Fitting a helical minibinder to a DUF2190 family protein

How does a helix grip a row of strands where greasy side chains lie among amides and charges? It has to cover the nonpolar groups while giving the polar ones partners to replace the water they lose. This site, on a DUF2190 family protein from Vibrionaceae, poses that problem.

Target sequence: MATIKAPSMHDRIYVGAHGNVSMALTQASLKAAAIGDVVEMVELPIGLSLTGFRVHTDGLGASVKIDIKSGDDVLAADVDVSSKTDEALVVPPTYNDEKRVLKVEIKGGEATGTLQVNPEYRVIGY

Starting binder, 84 residues: SNEFERLFERVMEAPEHEFEQALQELIDYLRRLAAAGEEGVSMYVFEYETMLEMYERQAPYDPGVKEYVKEQARRQGEMYLENQ

Computed backbone of the complex, before any changes:
Amino acid sequence: MATIKAPSMHDRIYVGAHGNVSMALTQASLKAAAIGDVVEMVELPIGLSLTGFRVHTDGLGASVKIDIKSGDDVLAADVDVSSKTDEALVVPPTYNDEKRVLKVEIKGGEATGTLQVNPEYRVIGY
Amino acid sequence: SNEFERLFERVMEAPEHEFEQALQELIDYLRRLAAAGEEGVSMYVFEYETMLEMYERQAPYDPGVKEYVKEQARRQGEMYLENQ
């Protein structure tokens, strides 16, 4: 199992007006990412309530699925990304009382292509 | 392409009252390319649509959000141009 850092891990996400829904941008380019590899998409600071995300890809390859996680919490499992995907997922709100990494685990098959998992969140404050 | 560069430059130069429209026009252009089957464009449509939604939601409450969105737009536009 390898850890792959997306360039978006270097981004500081928007934390402006509290209480408003915002989104962050992510992008990872995968080349033969193996089953069990973890792709770190973006760092989520303390004080956020994550409410959902939107998944986009043109397809990562046959049988490929992903689990979407915030830290160790699995927010969505077995999301099919084998072909073109543009999906909005709503999750029960989770509050970040510490910094967490939004990440995906590669399952089902070897993954090649661009993956975007853009979180939707509210800034609550610490 | 010359059309992308023109639209991108407009986004980067637009004053506050034109910024939302400039961003929408760039999105509309990219949507047309994606609908025509141009490969690799859909990822940029997705990111620019996210930027527009972020701007629309936050701009009434945070005058600084334009500069944040503009920096994200710059990064995506430069990536698009490098990959042409």

The binder's third helix lies across the target's strands, from H56 past N118 and M23 to N20. The following loop and fourth helix meet target Y14 and its neighbors. Every structure and binding verdict here comes from computation rather than experiment. Each mutant is compared with the parent sequence, the best design up to that point, and all edits are to the binder.

Q: Is E47→D predicted to sacrifice binding strength?

A: Yes, predicted strength drops. E47, in the third helix, rests against target L25 and Q116 and hydrogen-bonds to target N118. Aspartate keeps the charge but is a carbon shorter, and makes only a hydrogen bond to Q116. Binder M43 also loses its backbone bond to target Q116, and Y68 loses some contacts. Reach appears to matter here.

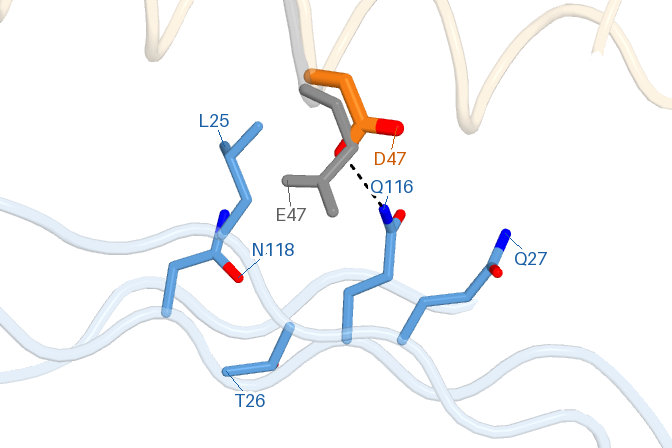
E47→D beside target L25, Q116 and N118, with the old side chain gray, the new one orange and target residues blue. In every panel, a dashed line is a polar contact in that particular model; a bond that most other predictions lack is treated as absent in the text.

Q: Is E53→K + Y68→A a predicted gain, loss or neutral change for binding?

A: A large loss, with no reliable bound arrangement. E53 lies against target M23, while Y68, in the fourth helix, touches target I13 and Y14 and hydrogen-bonds to the backbone of that loop. Alanine can replace neither ring nor hydroxyl, though the charge reversal at 53 may share the blame.

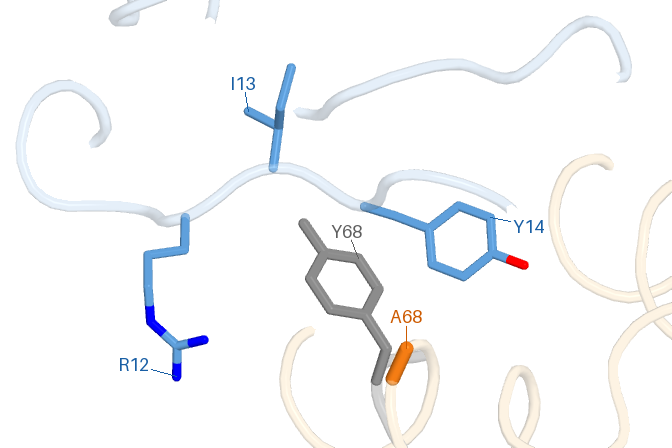
Y68→A with target R12, I13 and Y14.

Q: How would you classify Q76→K for modelled affinity: enhancing, neutral or detrimental?

A: Detrimental. Q76, in the fourth helix, only grazes target Q27, and lysine makes a hydrogen bond to it. However, binder E47 and T50 lose their bonds to target N118, and M43 its backbone bond to target Q116. A new bond at the rim seems poor compensation for those in the center.

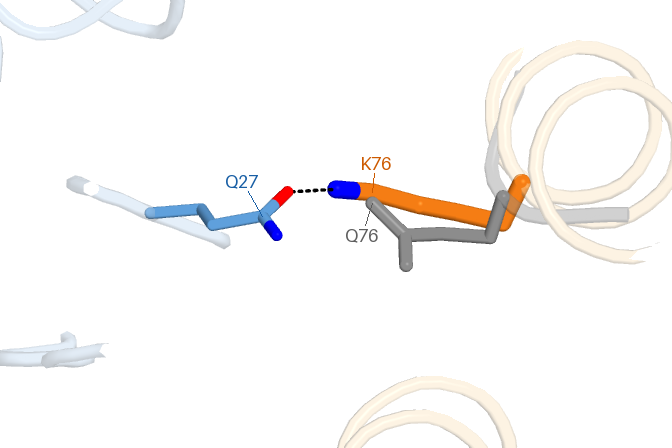
Q76→K with target Q27.

Q: What would you expect from T50→K + Q72→R?

A: Expect much weaker binding; the model cannot place the binder with confidence. T50 nestles against target M23 and L25 and bonds to N118, and binder Q72 also touches L25. Long, positive side chains probably suit this partly greasy patch badly, but we cannot separate the edits.

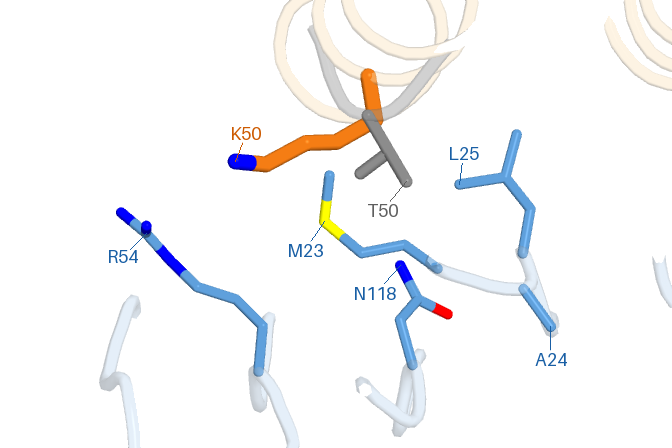
T50→K with target M23, L25, R54 and N118.

Q: Does E47→R cost binding strength in the model?

A: Yes, it does. Arginine still lies against target L25 and Q116, and hydrogen-bonds to Q116 and the target's T26 backbone. The bond to target N118 is gone, however, and binder S42 and M43 lose contacts. Like aspartate, arginine finds other partners that apparently cannot replace N118.

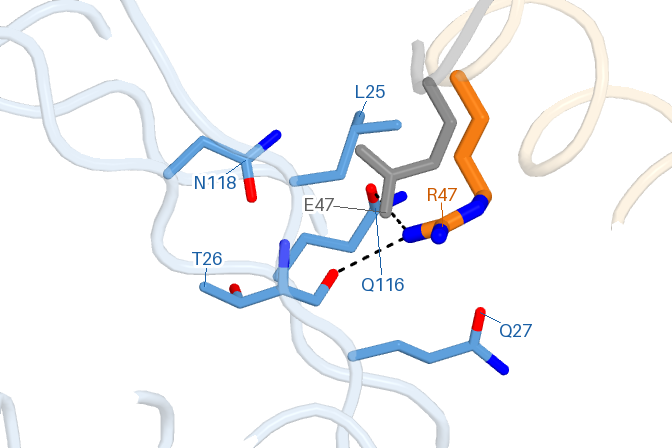
E47→R with target L25, T26, Q116 and N118.

Q: Gain, loss or neutral: what is the binding prediction for E47→Y + R57→K?

A: A large loss, and the binder's position becomes uncertain. Tyrosine puts a bulky ring where glutamate bonded to target N118. Lysine keeps the charge of R57, which lies on target V21 farther along the third helix. The ring is the more drastic change, but this pair cannot establish its share.

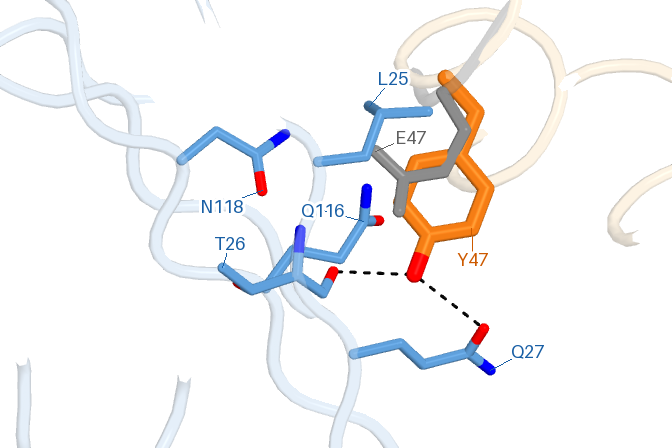
E47→Y with target L25, Q116 and N118.

Q: Is Q58→S + Q72→H enhancing, neutral or detrimental to computed affinity?

A: Enhancing, and this becomes the parent sequence. Serine, late in the third helix, still touches target Y14 but gives up glutamine's hydrogen bonds to target N20 and the V21 backbone. Histidine keeps position 72 against target L25, which binder M54 now reaches too. Closer packing may outweigh the lost bonds, though neither edit can claim the credit alone.

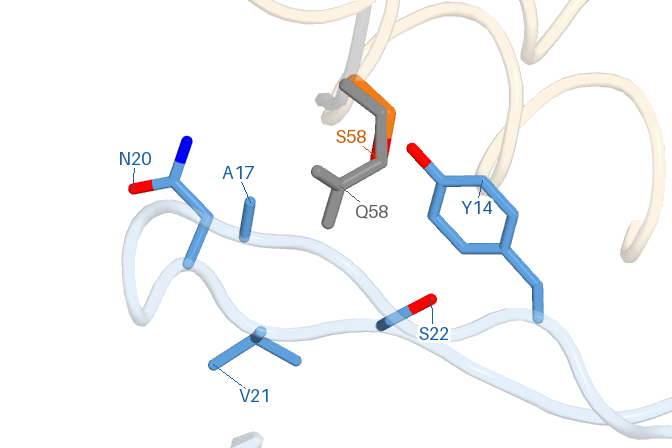
Q58→S with target Y14, N20 and V21.

Q: What should we expect if M43→L + T50→I is applied?

A: Expect far weaker binding, with no dependable model of the complex. M43 touches target Q27 and T114, and leucine swaps its flexible chain for a branched one. Isoleucine keeps threonine's branching but removes the hydroxyl that bonds to target N118. Leaving that amide unpartnered is one plausible cause.

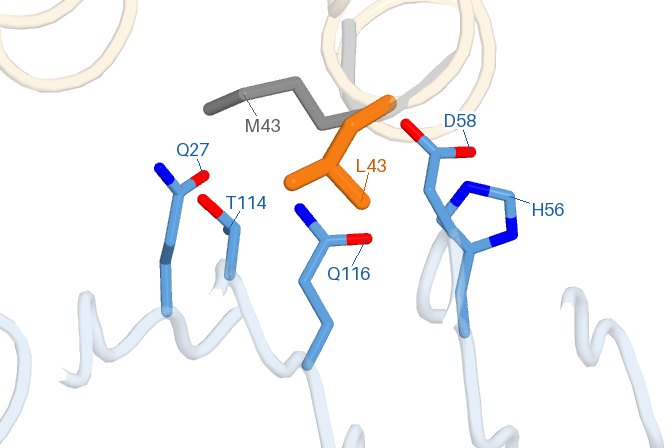
M43→L with target Q27, T114 and Q116.

Q: Would M54→Q + D62→G sacrifice predicted strength?

A: Yes, a great deal, and no convincing complex emerges. M54 covers target Y14, M23 and L25, a surface likely to suit a thioether better than an amide. D62, in the binder's loop, touches and hydrogen-bonds to target Y14, and glycine removes that side chain. Either edit could be responsible.

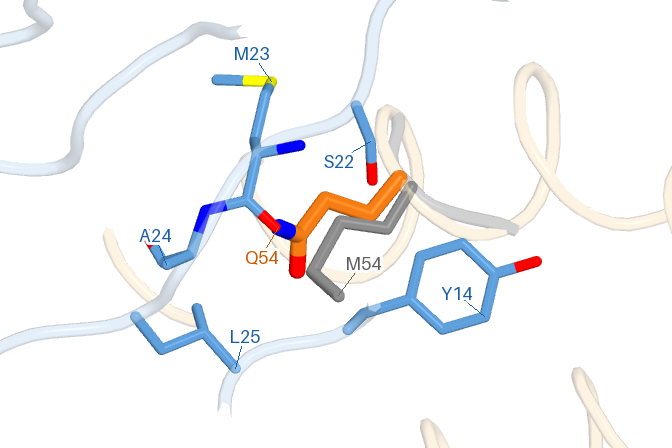
M54→Q, laid onto the parent's pose, with target Y14, M23 and L25.

Q: Would you label M43→P a gain, a loss or neutral for predicted binding?

A: A gain, and it is carried into the parent sequence. Proline trades methionine's contact with target Q27 for one with H56, keeping the contact with T114 and the backbone bond to Q116. Binder E47 also gains a bond to target Q116. Proline often disrupts helices, but is tolerated near their beginnings, and its compact ring seems to fit this spot.

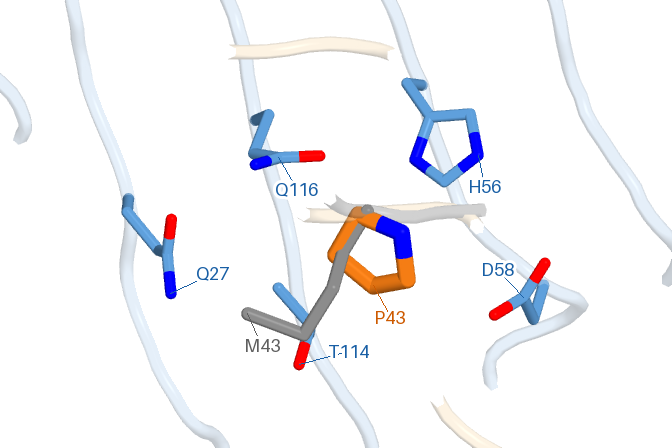
M43→P with target Q27, H56, T114 and Q116.

Q: How does P43→M + T50→N classify for predicted affinity?

A: Strongly detrimental, with no trustworthy placement. Restoring methionine simply returns us to the previous parent sequence, which docked, so the collapse points to T50→N. Asparagine can hydrogen-bond, but lacks threonine's methyl and branching. Polarity alone seems insufficient beside target M23, L25 and N118.

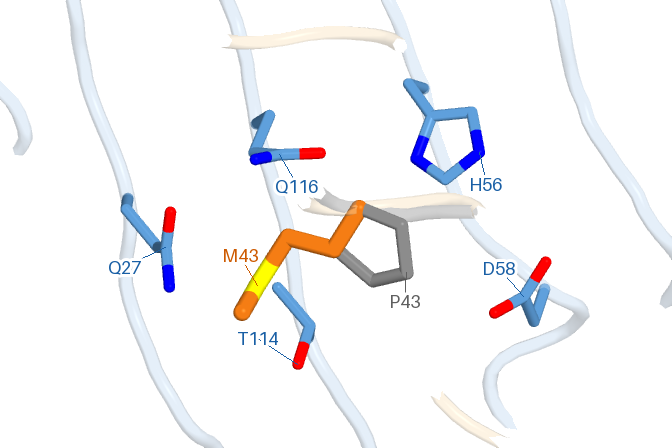
P43→M, laid onto the parent's pose, with target H56, T114 and Q116.

Q: What would you expect of E53→W + S58→L against this target?

A: Expect roughly unchanged binding, so the parent sequence stays. Tryptophan spreads across target V21, S22 and M23, and leucine adds target N20 and S22 to the Y14 contact. But E53's salt bridge to target R54 disappears, and binder M54 leaves target M23 and L25. The gains and losses appear to cancel.

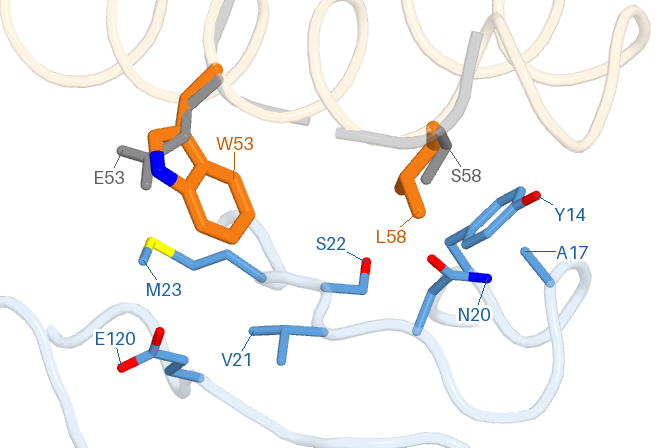
S58→L and E53→W with target Y14, N20, V21, S22 and M23.

Q: Is modelled binding strength sacrificed by M51→V + D62→M?

A: Yes, heavily; the binder has no well-defined position. Valine is shorter than M51, which reaches target L25, and is less comfortable in a helix. Methionine at 62 cannot reproduce aspartate's hydrogen bond to target Y14. D62 has now featured in two large losses, though never alone.

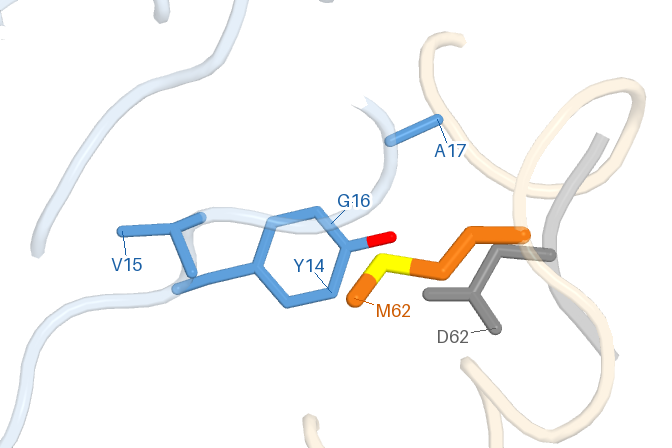
D62→M, laid onto the parent's pose, with target Y14, G16 and A17.

Q: Which label fits the predicted binding of F46→L + E53→Q: gain, loss or neutral?

A: Loss, a large one, without a credible docked structure. F46 lies across target R54, H56, Q116 and N118, and leucine offers a smaller surface with no flat face. Glutamine removes E53's charge, but the tryptophan mutant survived losing that salt bridge. The missing ring is therefore the likelier cause.

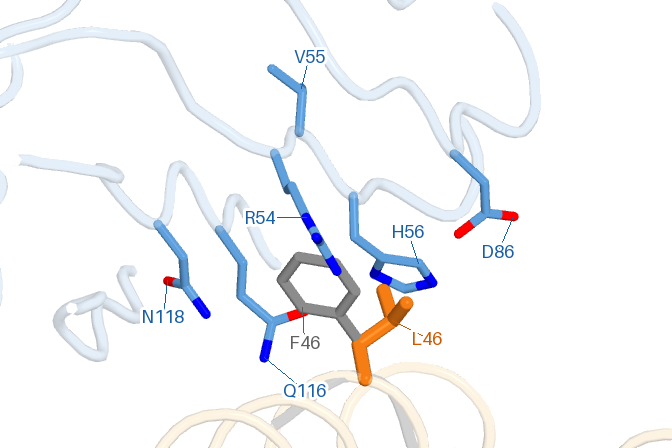
F46→L, laid onto the parent's pose, with target R54, H56, Q116 and N118.

Q: Enhancing, neutral or detrimental: what does S42→Q + Y68→M do to computed affinity?

A: It is severely detrimental, and the binding mode is unresolved. Little S42 hydrogen-bonds to target H56 and D58, where glutamine may be too long. Methionine is greasy but lacks Y68's ring and hydroxyl for the loop around target Y14. Both edits are suspects.

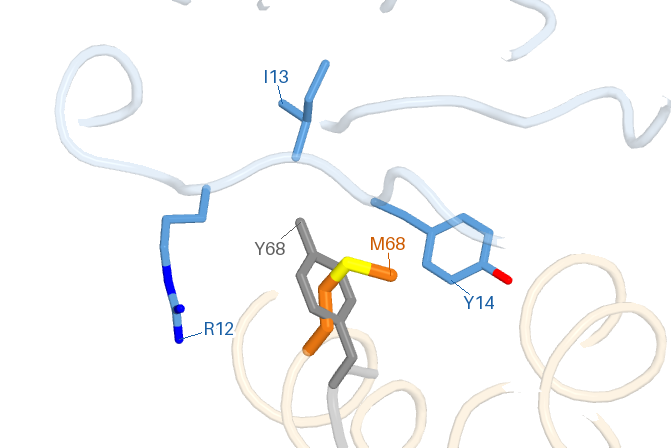
Y68→M with target R12, I13 and Y14.

Q: What do you expect when P43→G + R75→N is introduced?

A: Expect much weaker binding. Glycine only brushes target H56 and Q116, losing proline's packing and backbone bond. In the fourth helix, asparagine loses R75's salt bridge to target D11 and finds no lasting partner. Weakening two separate anchors probably explains the size of the drop.

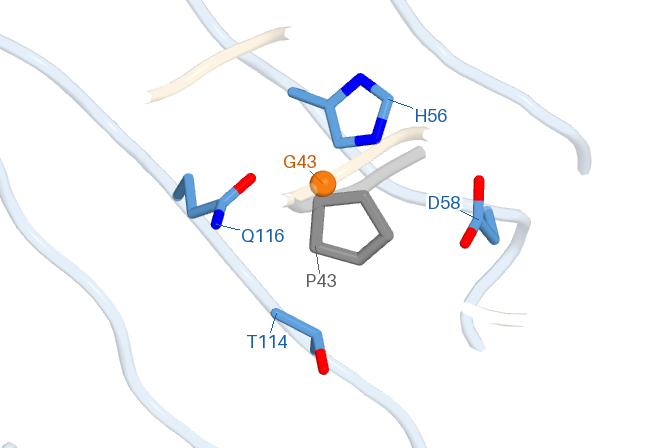
P43→G with target H56, T114 and Q116.

Q: Does E47→Y by itself sacrifice predicted strength?

A: Yes, though the binder still docks. The ring lies against target L25 and Q27 but makes neither of glutamate's hydrogen bonds, to target Q116 and N118. Binder T50 loses its N118 bond too, and E53 its salt bridge to target R54. Once again, losing N118 accompanies weaker predicted binding.

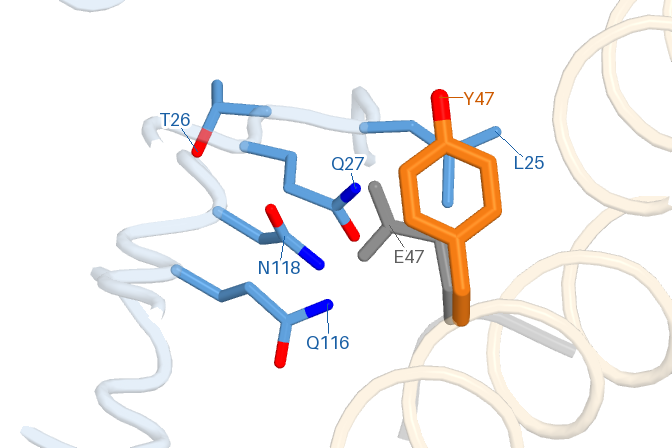
E47→Y with target L25, Q27, Q116 and N118.

Q: Is E47→Q + E53→D a gain, a loss or neutral in modelled binding?

A: A gain, and both edits join the parent sequence. Glutamine keeps glutamate's reach and its bond to target N118, rests on L25 and Q116, and can donate a hydrogen bond to the target's T26 backbone. D53 stays on target M23 but releases target R54, which pairs with binder E49 instead. Binder F46 adds target V55, while S42 loses its bond to target H56. We cannot divide the credit between the edits.

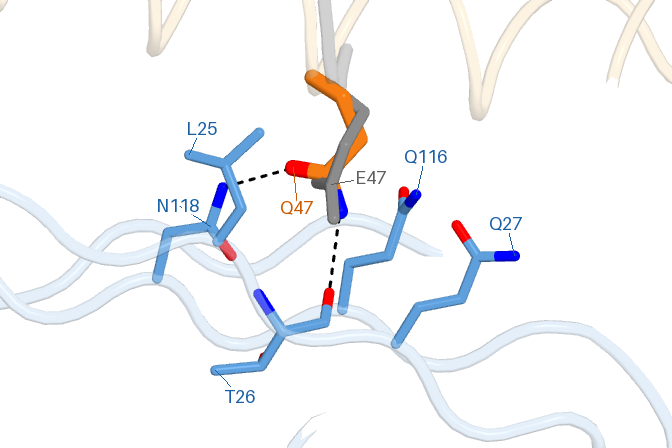
E47→Q with target L25, T26, Q116 and N118.

Q: How would you classify the predicted effect of Q47→M on affinity?

A: Detrimental, so glutamine stays. Methionine is similar in size and keeps the packing against target L25 and Q116, but loses the hydrogen bonds to N118 and the T26 backbone. Binder E49's salt bridge also goes. Filling the space is apparently only part of this position's job.

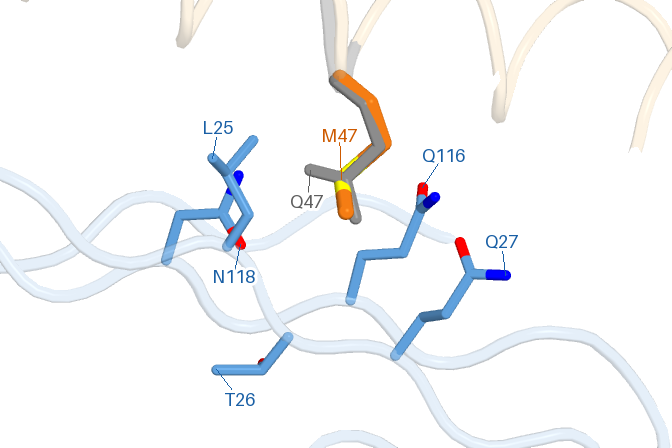
Q47→M with target L25, T26, Q116 and N118.

The best design carries M43→P + E47→Q + E53→D + Q58→S + Q72→H. Its interface is modelled with confidence, and its predicted binding is far better than that of the starting binder.

Final sequence: SNEFERLFERVMEAPEHEFEQALQELIDYLRRLAAAGEEGVSPYVFQYETMLDMYERSAPYDPGVKEYVKEHARRQGEMYLENQ

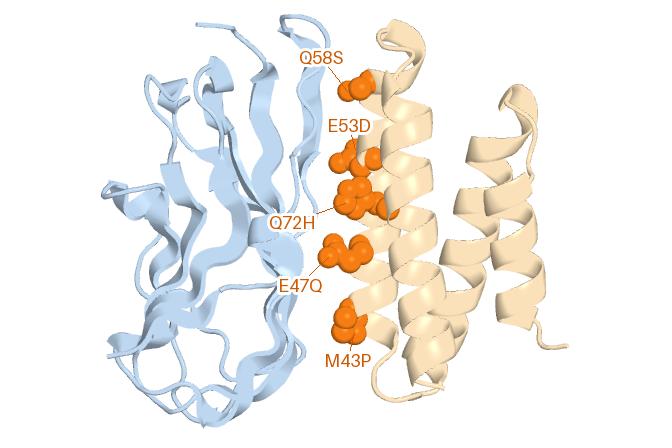
The whole final complex, with the target pale blue, the binder pale orange and side chains that differ from the start as orange spheres.

So what does this target want? The predictions favor a helix that packs and hydrogen-bonds at once around target N118. Binder position 47 does best with glutamine's length and polarity, and every replacement there that docks without the N118 bond fares worse. Position 50 appears to need threonine's hydroxyl and methyl together. Nearby, the models favor compact proline at 43, against target H56 and T114.

The evidence elsewhere comes from paired edits and is less certain. It favors keeping small S42 by target D58, aromatic F46 across the strands, and greasy M51 and M54 over the patch formed by target L25, M23 and Y14. Binder D62 and Y68 hold target Y14, H72 touches target L25, and R75 pairs with target D11. Positions 53 and 58 are more forgiving, although bulk there brings no predicted benefit. Above all, the predictions argue against stripping side chains from around target Y14, and against adding contacts at the rim at the expense of the hydrogen bonds to target N118.